# A helical minibinder against a bacterial DNA-binding protein

A binder for this site on a DNA-binding protein from Pseudomonadota faced a mixed chemical problem. It had to cover a helix bearing both greasy and charged side chains, then reach across to strands and loops that offered backbone hydrogen bonds.

Target: MKTVLFEVASLEKVMERTKAALRAGKPDKYAHVSFDSAAHMARIMTPLRWGIVEAMTGAGPLGVRELARRLGRDVSAVHADCAALVTSGVIDRTPEGKYLFPFDHVKVQFDLHARAA

Starting binder: MSVNQLIKRLGQFLRPMLQDIIDKKPDDEKGKKSVVRRIIRVLRNISDETDEDELEEKLREFIKELEKYPAEDLKLLKEVLEEMLKAVEKAKQ

Predicted complex (target, then binder):
């Protein structure tokens, strides 16, 4: 089972975690998609784009026409959303031109904290 | 796992943050945007067949380019690349 964690974390925290993984010679248990704020996550992950990620979860590589068919959406609109998700690093595009979200389980978890004095 | 696969996987984890660094830079800071875009491309294209000597050389070049930018986000990125370089050097031993 390949799990990804969508999270809110500071750039500093993510970079320190990455350095620690490199020193340890192994990655964390989960893959991560990290945003530096809840607002950043909401800007990238619109309701329609969450629908795309949901349809892609566990599905393997999908062409844009097949993805649009599964979603009941216009092909051009799905393509535009997938392109934005590729640019943001949430999904990837294969050399064959398909879209790939290589996870079959998604966790979304973050905390909001009061500003430090 | 190989050092190449470790670095590739960690680069995938970093990609939304790296893209956000690019997106926050004004259009007239093209050098900063360019070096981060090239870093993303190198990390994305790593495979088990990637020549470790070439990867080491590219990491050294990016570290040198980042040294001229005092911005905290790019300094943190430089530190990560320095750790990646150390990992590649160790794997070549």
């Amino acid at each position: 089972m390949k799990t990804v964690l969508f999270e809110v974390a500071s750039l500093e925290k993510v970079m320190e975690r990455t350095k620690a993984a490199l020193r340890a010679g192994k990655p964390d248990k989960y893959a991560h998609v990290s945003f530096d704020s809840a607002a950043h996550m909401a800007r990238i992950m619109t309701p329609l784009r969450w629908g795309i990620v949901e349809a892609m979860t566990g599905a393997g590589p999908l062409g844009v026409r097949e993805l649009a068919r599964r979603l009941g959406r216009d092909v051009s609109a799905v393509h535009a959303d997938c392109a934005a998700l590729v640019t943001s690093g949430v999904i990837d595009r294969t050399p064959e031109g398909k879209y790939l979200f290589p996870f079959d389980h998604v966790k979304v978890q973050f905390d909001l904290h009061a500003r430090a004095a | 796992m190989s050092v190449n696969q470790l670095i590739k996987r960690l680069g995938q984890f970093l990609r939304p943050m790296l893209q956000d660094i690019i997106d926050k830079k004004p259009d007239d800071e093209k050098g900063k945007k360019s070096v981060v875009r090239r870093i993303i491309r190198v990390l994305r294209n790593i495979s088990d067949e990637t020549d470790e000597d070439e990867l080491e050389e590219k990491l050294r070049e990016f570290i040198k380019e980042l040294e001229k930018y005092p911005a905290e986000d790019l300094k943190l990125l430089k530190e990560v690349l320095e750790e990646m370089l150390k990992a590649v050097e160790k794997a070549k031993q």

All structures and outcomes here came from computer prediction rather than measurement, and real binding may differ.

The 93-residue binder met the target mainly through helices 1 and 4. Each mutant was compared with the parent, the best design up to that point. Residues belong to the binder unless assigned to the target.

## The helical face and the S88 loop

The first mutant combined R44W with V80Q and gave a large predicted loss. On helix 2, W44 found target V86, D92 and R93, where arginine had made no steady contact. On helix 4, Q80 kept target M15 but traded K19 for T18, possibly at the cost of burying a polar amide.

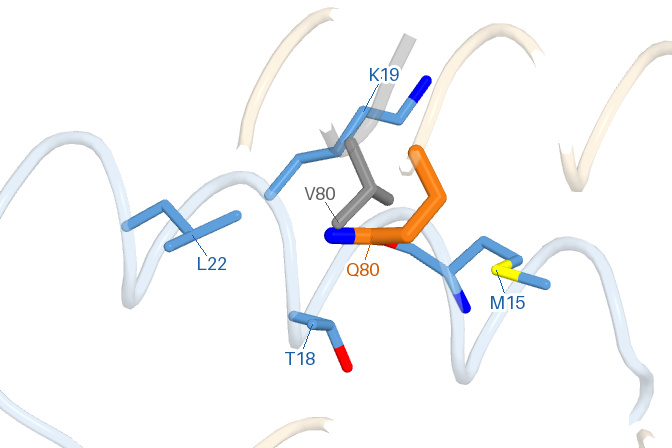
V80Q beside target M15, T18, K19 and L22, with the old side chain gray, the new one orange and target residues blue. Each close-up shows one of several predicted models, with close polar atoms joined by dashes; the text counts only contacts that most of the models share.

L10K with F13L made a far poorer predicted binder. In helix 1, L10 had nestled among target T18, A21, L22 and P27, and F13 had lain against A31 and H32. The binder adopted a different pose, leaving K10 near the like-charged target K2 and L13 grazing D92 and R93.

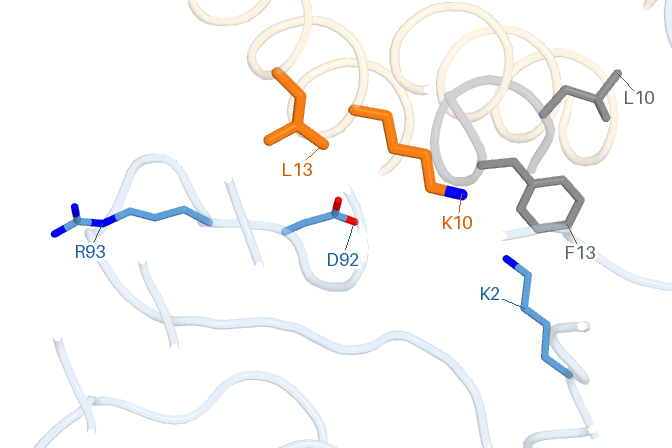
L10K and F13L near target K2, D92 and R93, with the old binder laid onto the new pose.

For P16N with D73E, the predicted effect was strongly negative. P16 had only brushed the target around V33 and S88, and D73 had skimmed target L11. The mutant could not be placed reliably, and those light contacts did not explain why.

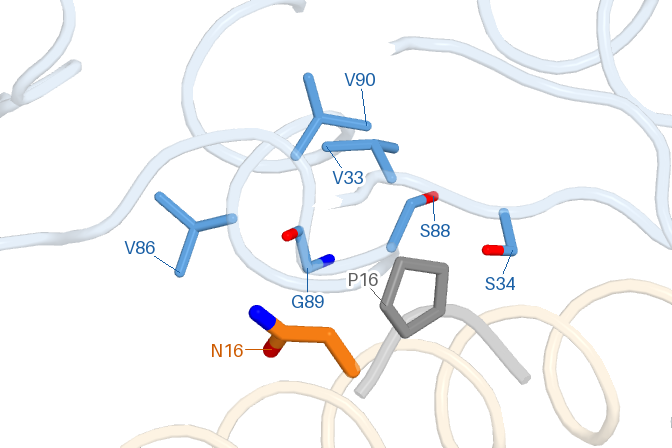
P16N near target V33, S34, S88 and G89, with the mutant laid onto the earlier pose.

P16S and E79W together also brought a large predicted loss. S16 settled against target S88, while W79 reached target M15 but gave up the salt bridge to K19. The pose shifted, and L6 left target G25 through P27. Proline may have shaped helix 1 in a way that serine and asparagine could not.

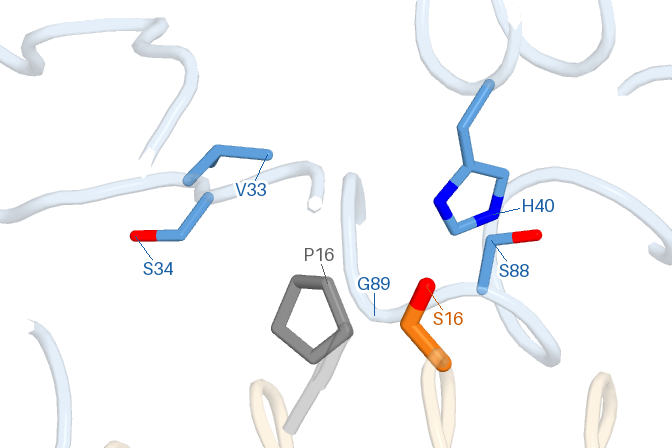
P16S among target V33, S34, H40, S88 and G89.

## Helix 1 along the strand edge

Pairing L10S with A87L left predicted binding essentially unchanged. Serine retained only a faint touch on target T18 and L22, while position 87 stayed at the fringe of L22. Despite its many contacts, L10 appeared dispensable in this pairing.

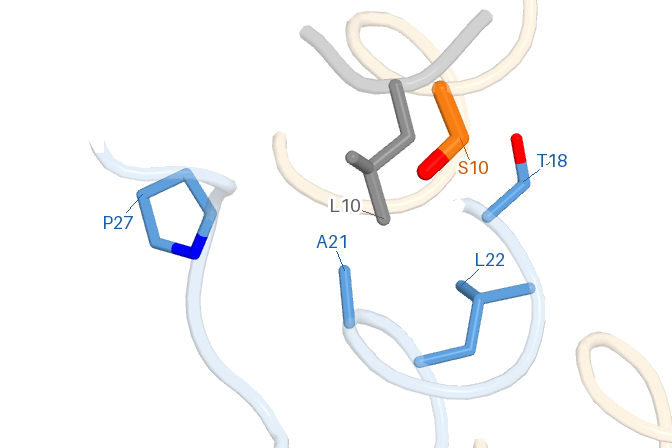
L10S beside target T18, A21, L22 and P27.

The predicted effect of F13S with L14M was neutral. S13 stayed against target H32 and formed a backbone-to-backbone hydrogen bond with S34, while M14 kept target M15 but lost T18. An aromatic ring at position 13 was apparently not required.

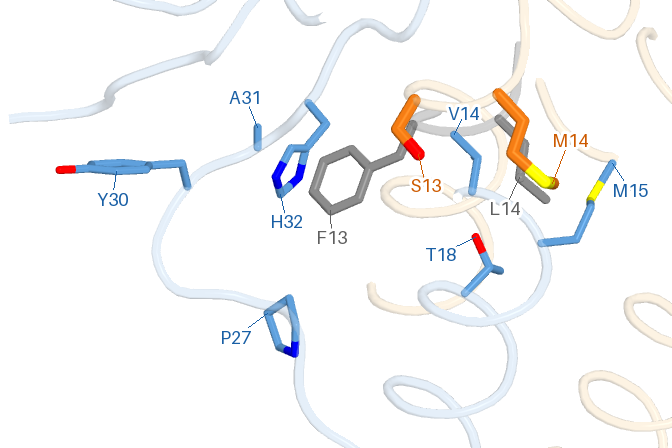
F13S and L14M near target M15, T18, A31 and H32.

F13E with D20F produced a predicted gain. E13 remained against target A31 and added a hydrogen bond to H32. D20 had sat close to the like-charged target D36, whereas F20 rested on both D36 and H40. Relief of repulsion and the new polar contact plausibly outweighed the lost K24 salt bridge to target D36, though neither swap was tested alone. This mutant became the parent.

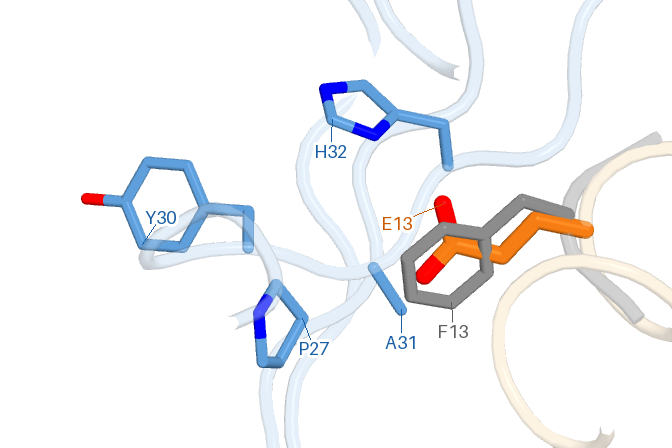
F13E beside target P27, Y30, A31 and H32.

## Around target D92 and H40

R15S with M84Y was a much poorer predicted binder. R15 had hydrogen-bonded to the backbone of target V86 and formed a salt bridge with D92; the short serine did neither. The R44 bridge to target D92, present in this parent, vanished too. Y84 met target L22 just as methionine had, so position 15 seemed the likelier cause.

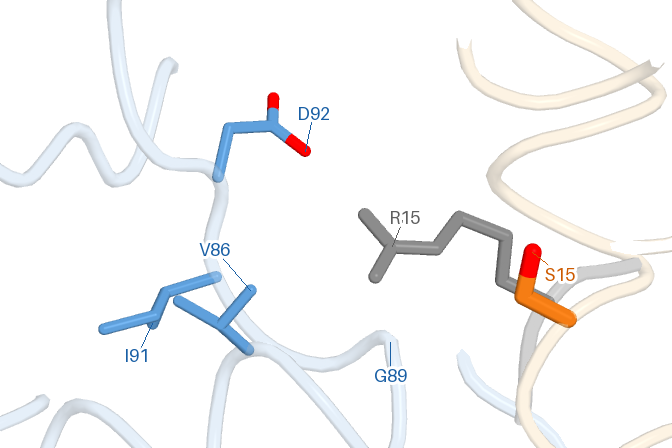
R15S near target V86, G89 and D92.

Q12R and F20L yielded no predicted change. Glutamine had hardly reached target D92, but R12 paired with it, bonded to the V90 backbone and lay against P102 and F103. R44 lost its own bridge, so one arginine may simply have replaced another. L20 preserved the contacts with target D36 and H40.

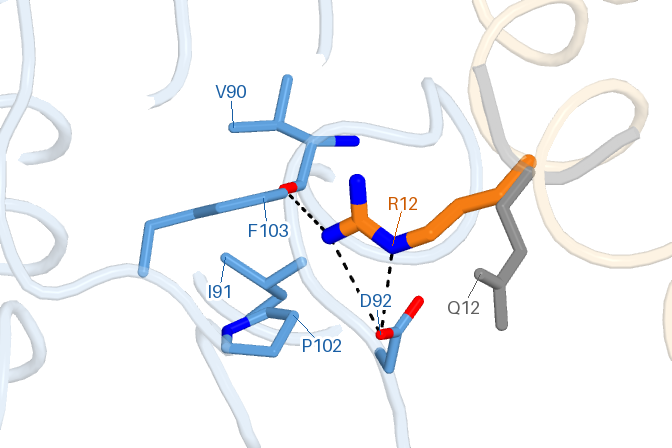
Q12R among target V90, D92, P102 and F103.

With F20Y and R44F, the predicted effect was negative. Tyrosine kept the contacts with target D36 and H40, but F44 made no steady contact. Both R44 and R15 lost their bridges to target D92, probably leaving that carboxylate poorly compensated.

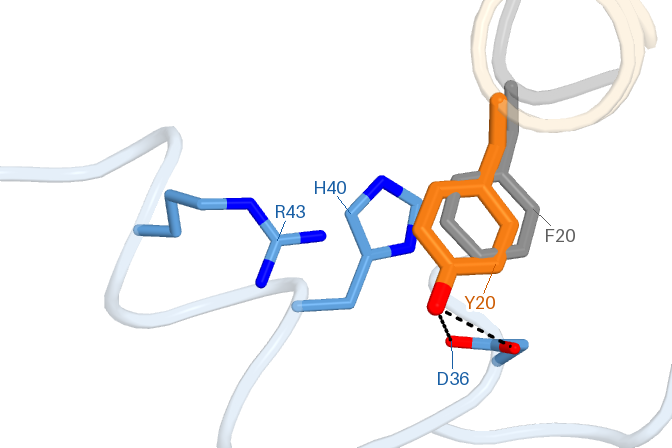
F20Y beside target D36, H40 and R43.

## The P27 loop and the K19 helix

A large predicted loss followed L6W with D73Y. W6 kept leucine's contacts with target L22 and G25 through P27 and added A21, while Y73 grazed target M15 instead of L11. R9 lost target P27, and L10 lost A21, suggesting that the indole crowded its neighbors.

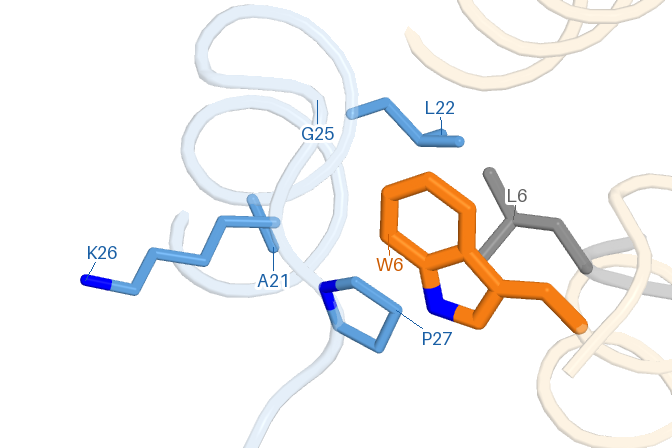
L6W against target A21, L22, G25, K26 and P27.

E13R with V80T was sharply negative in predicted effect. R13 formed a salt bridge with target D28 but gave up A31 and the hydrogen bond to H32. T80, like glutamine earlier, traded target K19 for T18 and brought a polar group against M15.

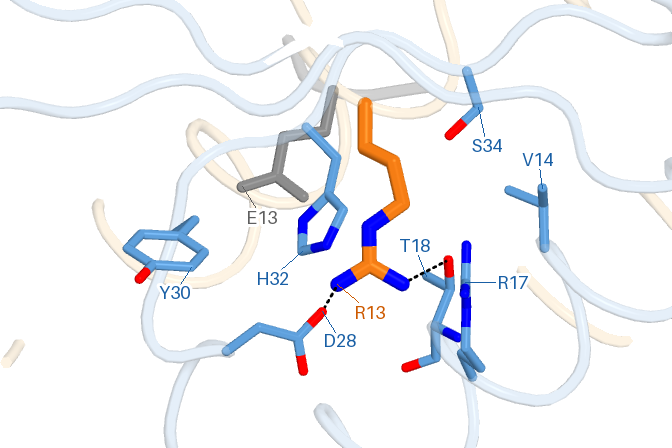
E13R near target V14, R17, D28 and H32.

The double charge reversal E13K and E79K gave a far poorer predicted binder. K13 lost the hydrogen bond to target H32 and only skirted the nearby loop. K79 could not pair with target K19, although the reversal ended the like-charge approach to E16. Both bridges to target D92 also disappeared.

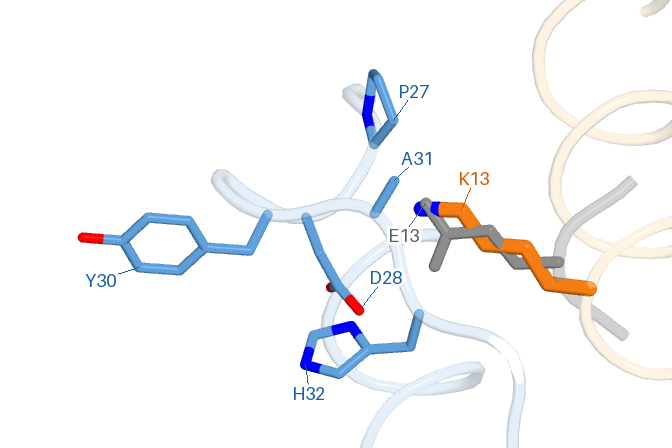
E13K beside target P27, D28, Y30, A31 and H32.

L14V with E79I resulted in a predicted loss. V14 still touched target T18, as leucine had. I79 lay against target K19 without a charge to complement it, while L77 lost target M15 and V80 lost K19. The missing salt bridge, common to every swap at 79, was a plausible contributor.

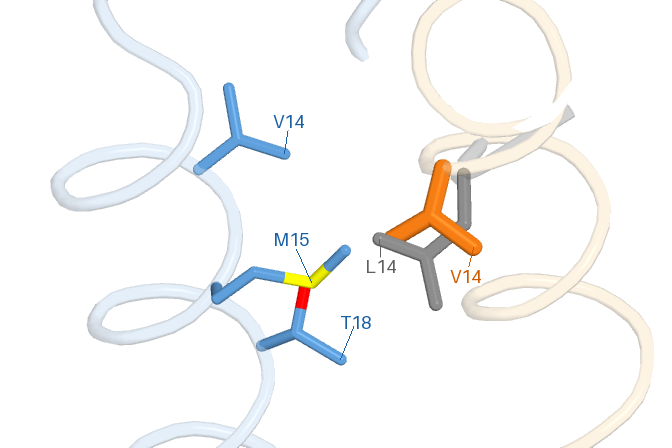
L14V near target V14, M15 and T18.

D73N and E83V made no appreciable difference to predicted binding. N73 sat more firmly against target L11. V83 maintained contact with target K19, L22 and R23 without the salt bridge to R23, suggesting that this ion pair contributed little.

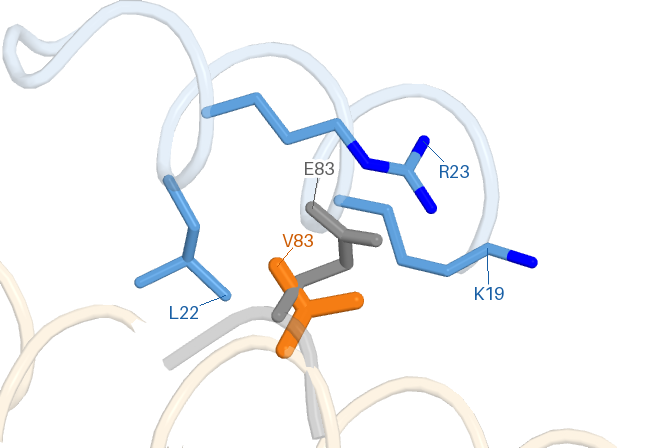
E83V against target K19, L22 and R23.

## The strands and the helix rim

Q12F with R15H made a better predicted binder. F12 lay against target V33 and F103, a hydrophobic patch well suited to an aromatic ring. H15 gave up the bridge to target D92 but kept G89 and moved its backbone hydrogen bond from V86 to T87. R9 also gained bonds to the backbone of target D28 and Y30. The swaps shared the credit, and both passed into the new parent.

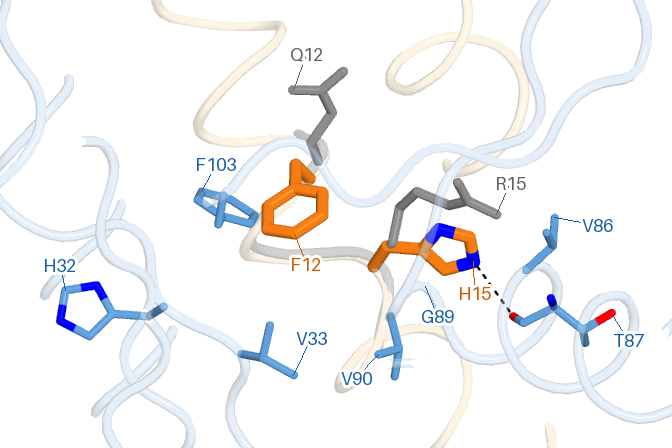
R15H and Q12F near target V33, V86, T87, G89 and F103.

For M1L with E83D, the predicted effect was neutral. L1 rested on target P27, as methionine had. The shorter D83 retained target K19, L22 and the salt bridge to R23, again indicating a tolerant position.

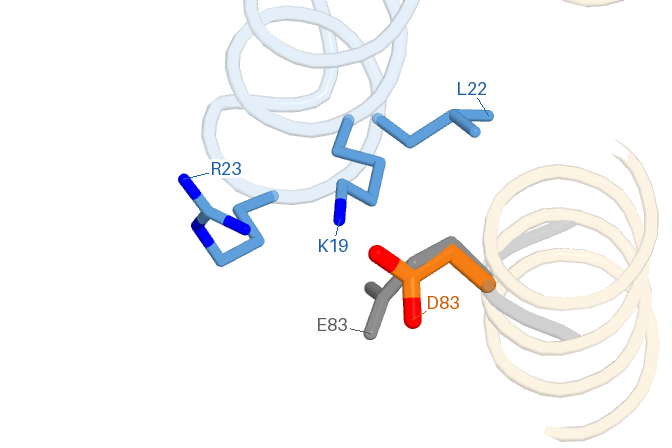
E83D beside target K19, L22 and R23.

E13R, this time with V80I, led to a large predicted loss. R13 bridged to target E7 and D28 and bonded to S34, but it lost the H32 backbone bond and approached the like-charged R17. I80 kept valine's contacts with target M15, T18 and K19. The new polar contacts may not have repaid the repulsion, although isoleucine's extra bulk could also have mattered.

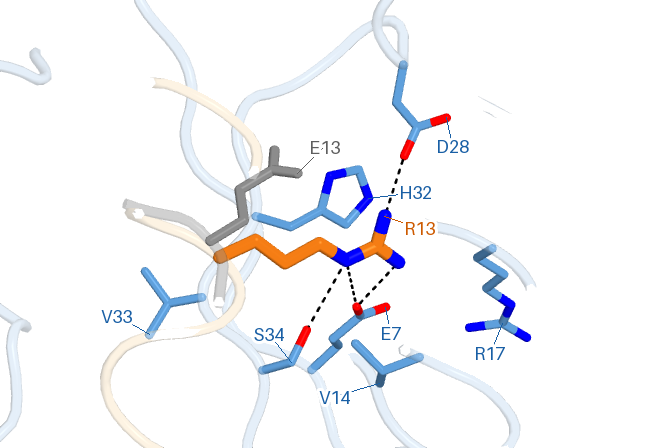
E13R among target E7, R17, D28, H32 and S34.

Combining E13L with R44Y had a strongly negative predicted effect. L13 kept target A31 but lost H32, and R9 lost its bonds to target D28 and Y30. Y44 hydrogen-bonded to target D92 and the R93 backbone, perhaps a poor substitute for arginine's salt bridge.

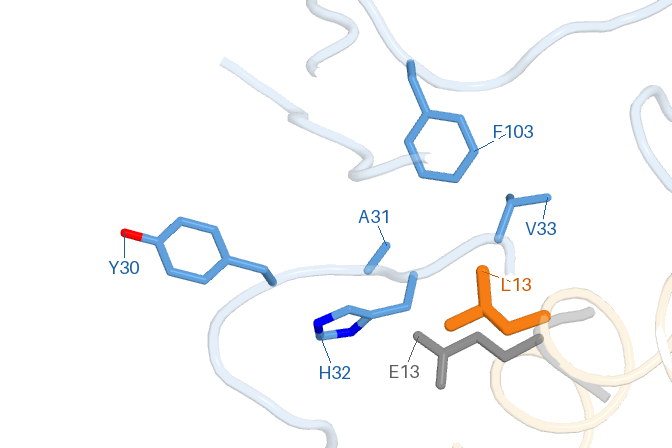
E13L near target Y30, A31, H32 and V33.

## What the site asked of a binder

The best design carried Q12F, F13E, R15H and D20F. It was a far better predicted binder than the start, with a confidently modelled interface.

Final binder: MSVNQLIKRLGFELHPMLQFIIDKKPDDEKGKKSVVRRIIRVLRNISDETDEDELEEKLREFIKELEKYPAEDLKLLKEVLEEMLKAVEKAKQ

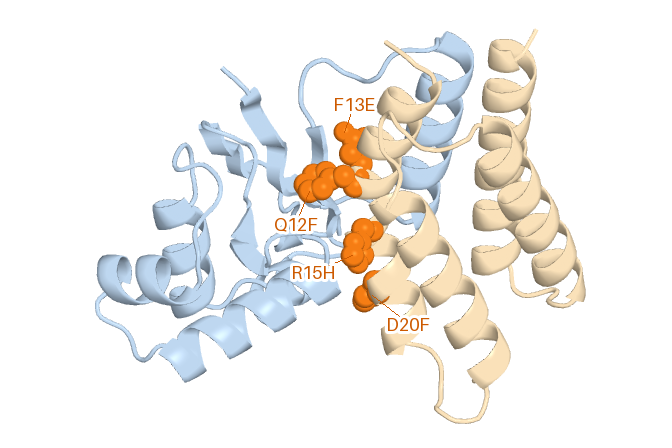
The final complex, with the target pale blue, the binder pale orange and side chains that differ from the start shown as orange spheres.

Because every mutant held two swaps, preferences at single positions remained inferences. On helix 1, the predictions favored phenylalanine at 12 against target V33 and F103, glutamate at 13 bonding to H32, and a side chain at 15 long enough to bond to the backbone near T87. Position 20 suited phenylalanine or leucine over target D36 and H40. Retained residues completed the interface: L6 against the target's P27 loop, M17 against its L11 and F35, R44 paired with its D92, V80 against its M15, and E79 paired with its K19.

Positions 1 and 83 tolerated the swaps tried. The predictions argued against a positive charge or leucine at 13, lysine at 10, serine at 15, aromatics at 44, larger residues at 6 or 73, and replacing P16, E79 or V80.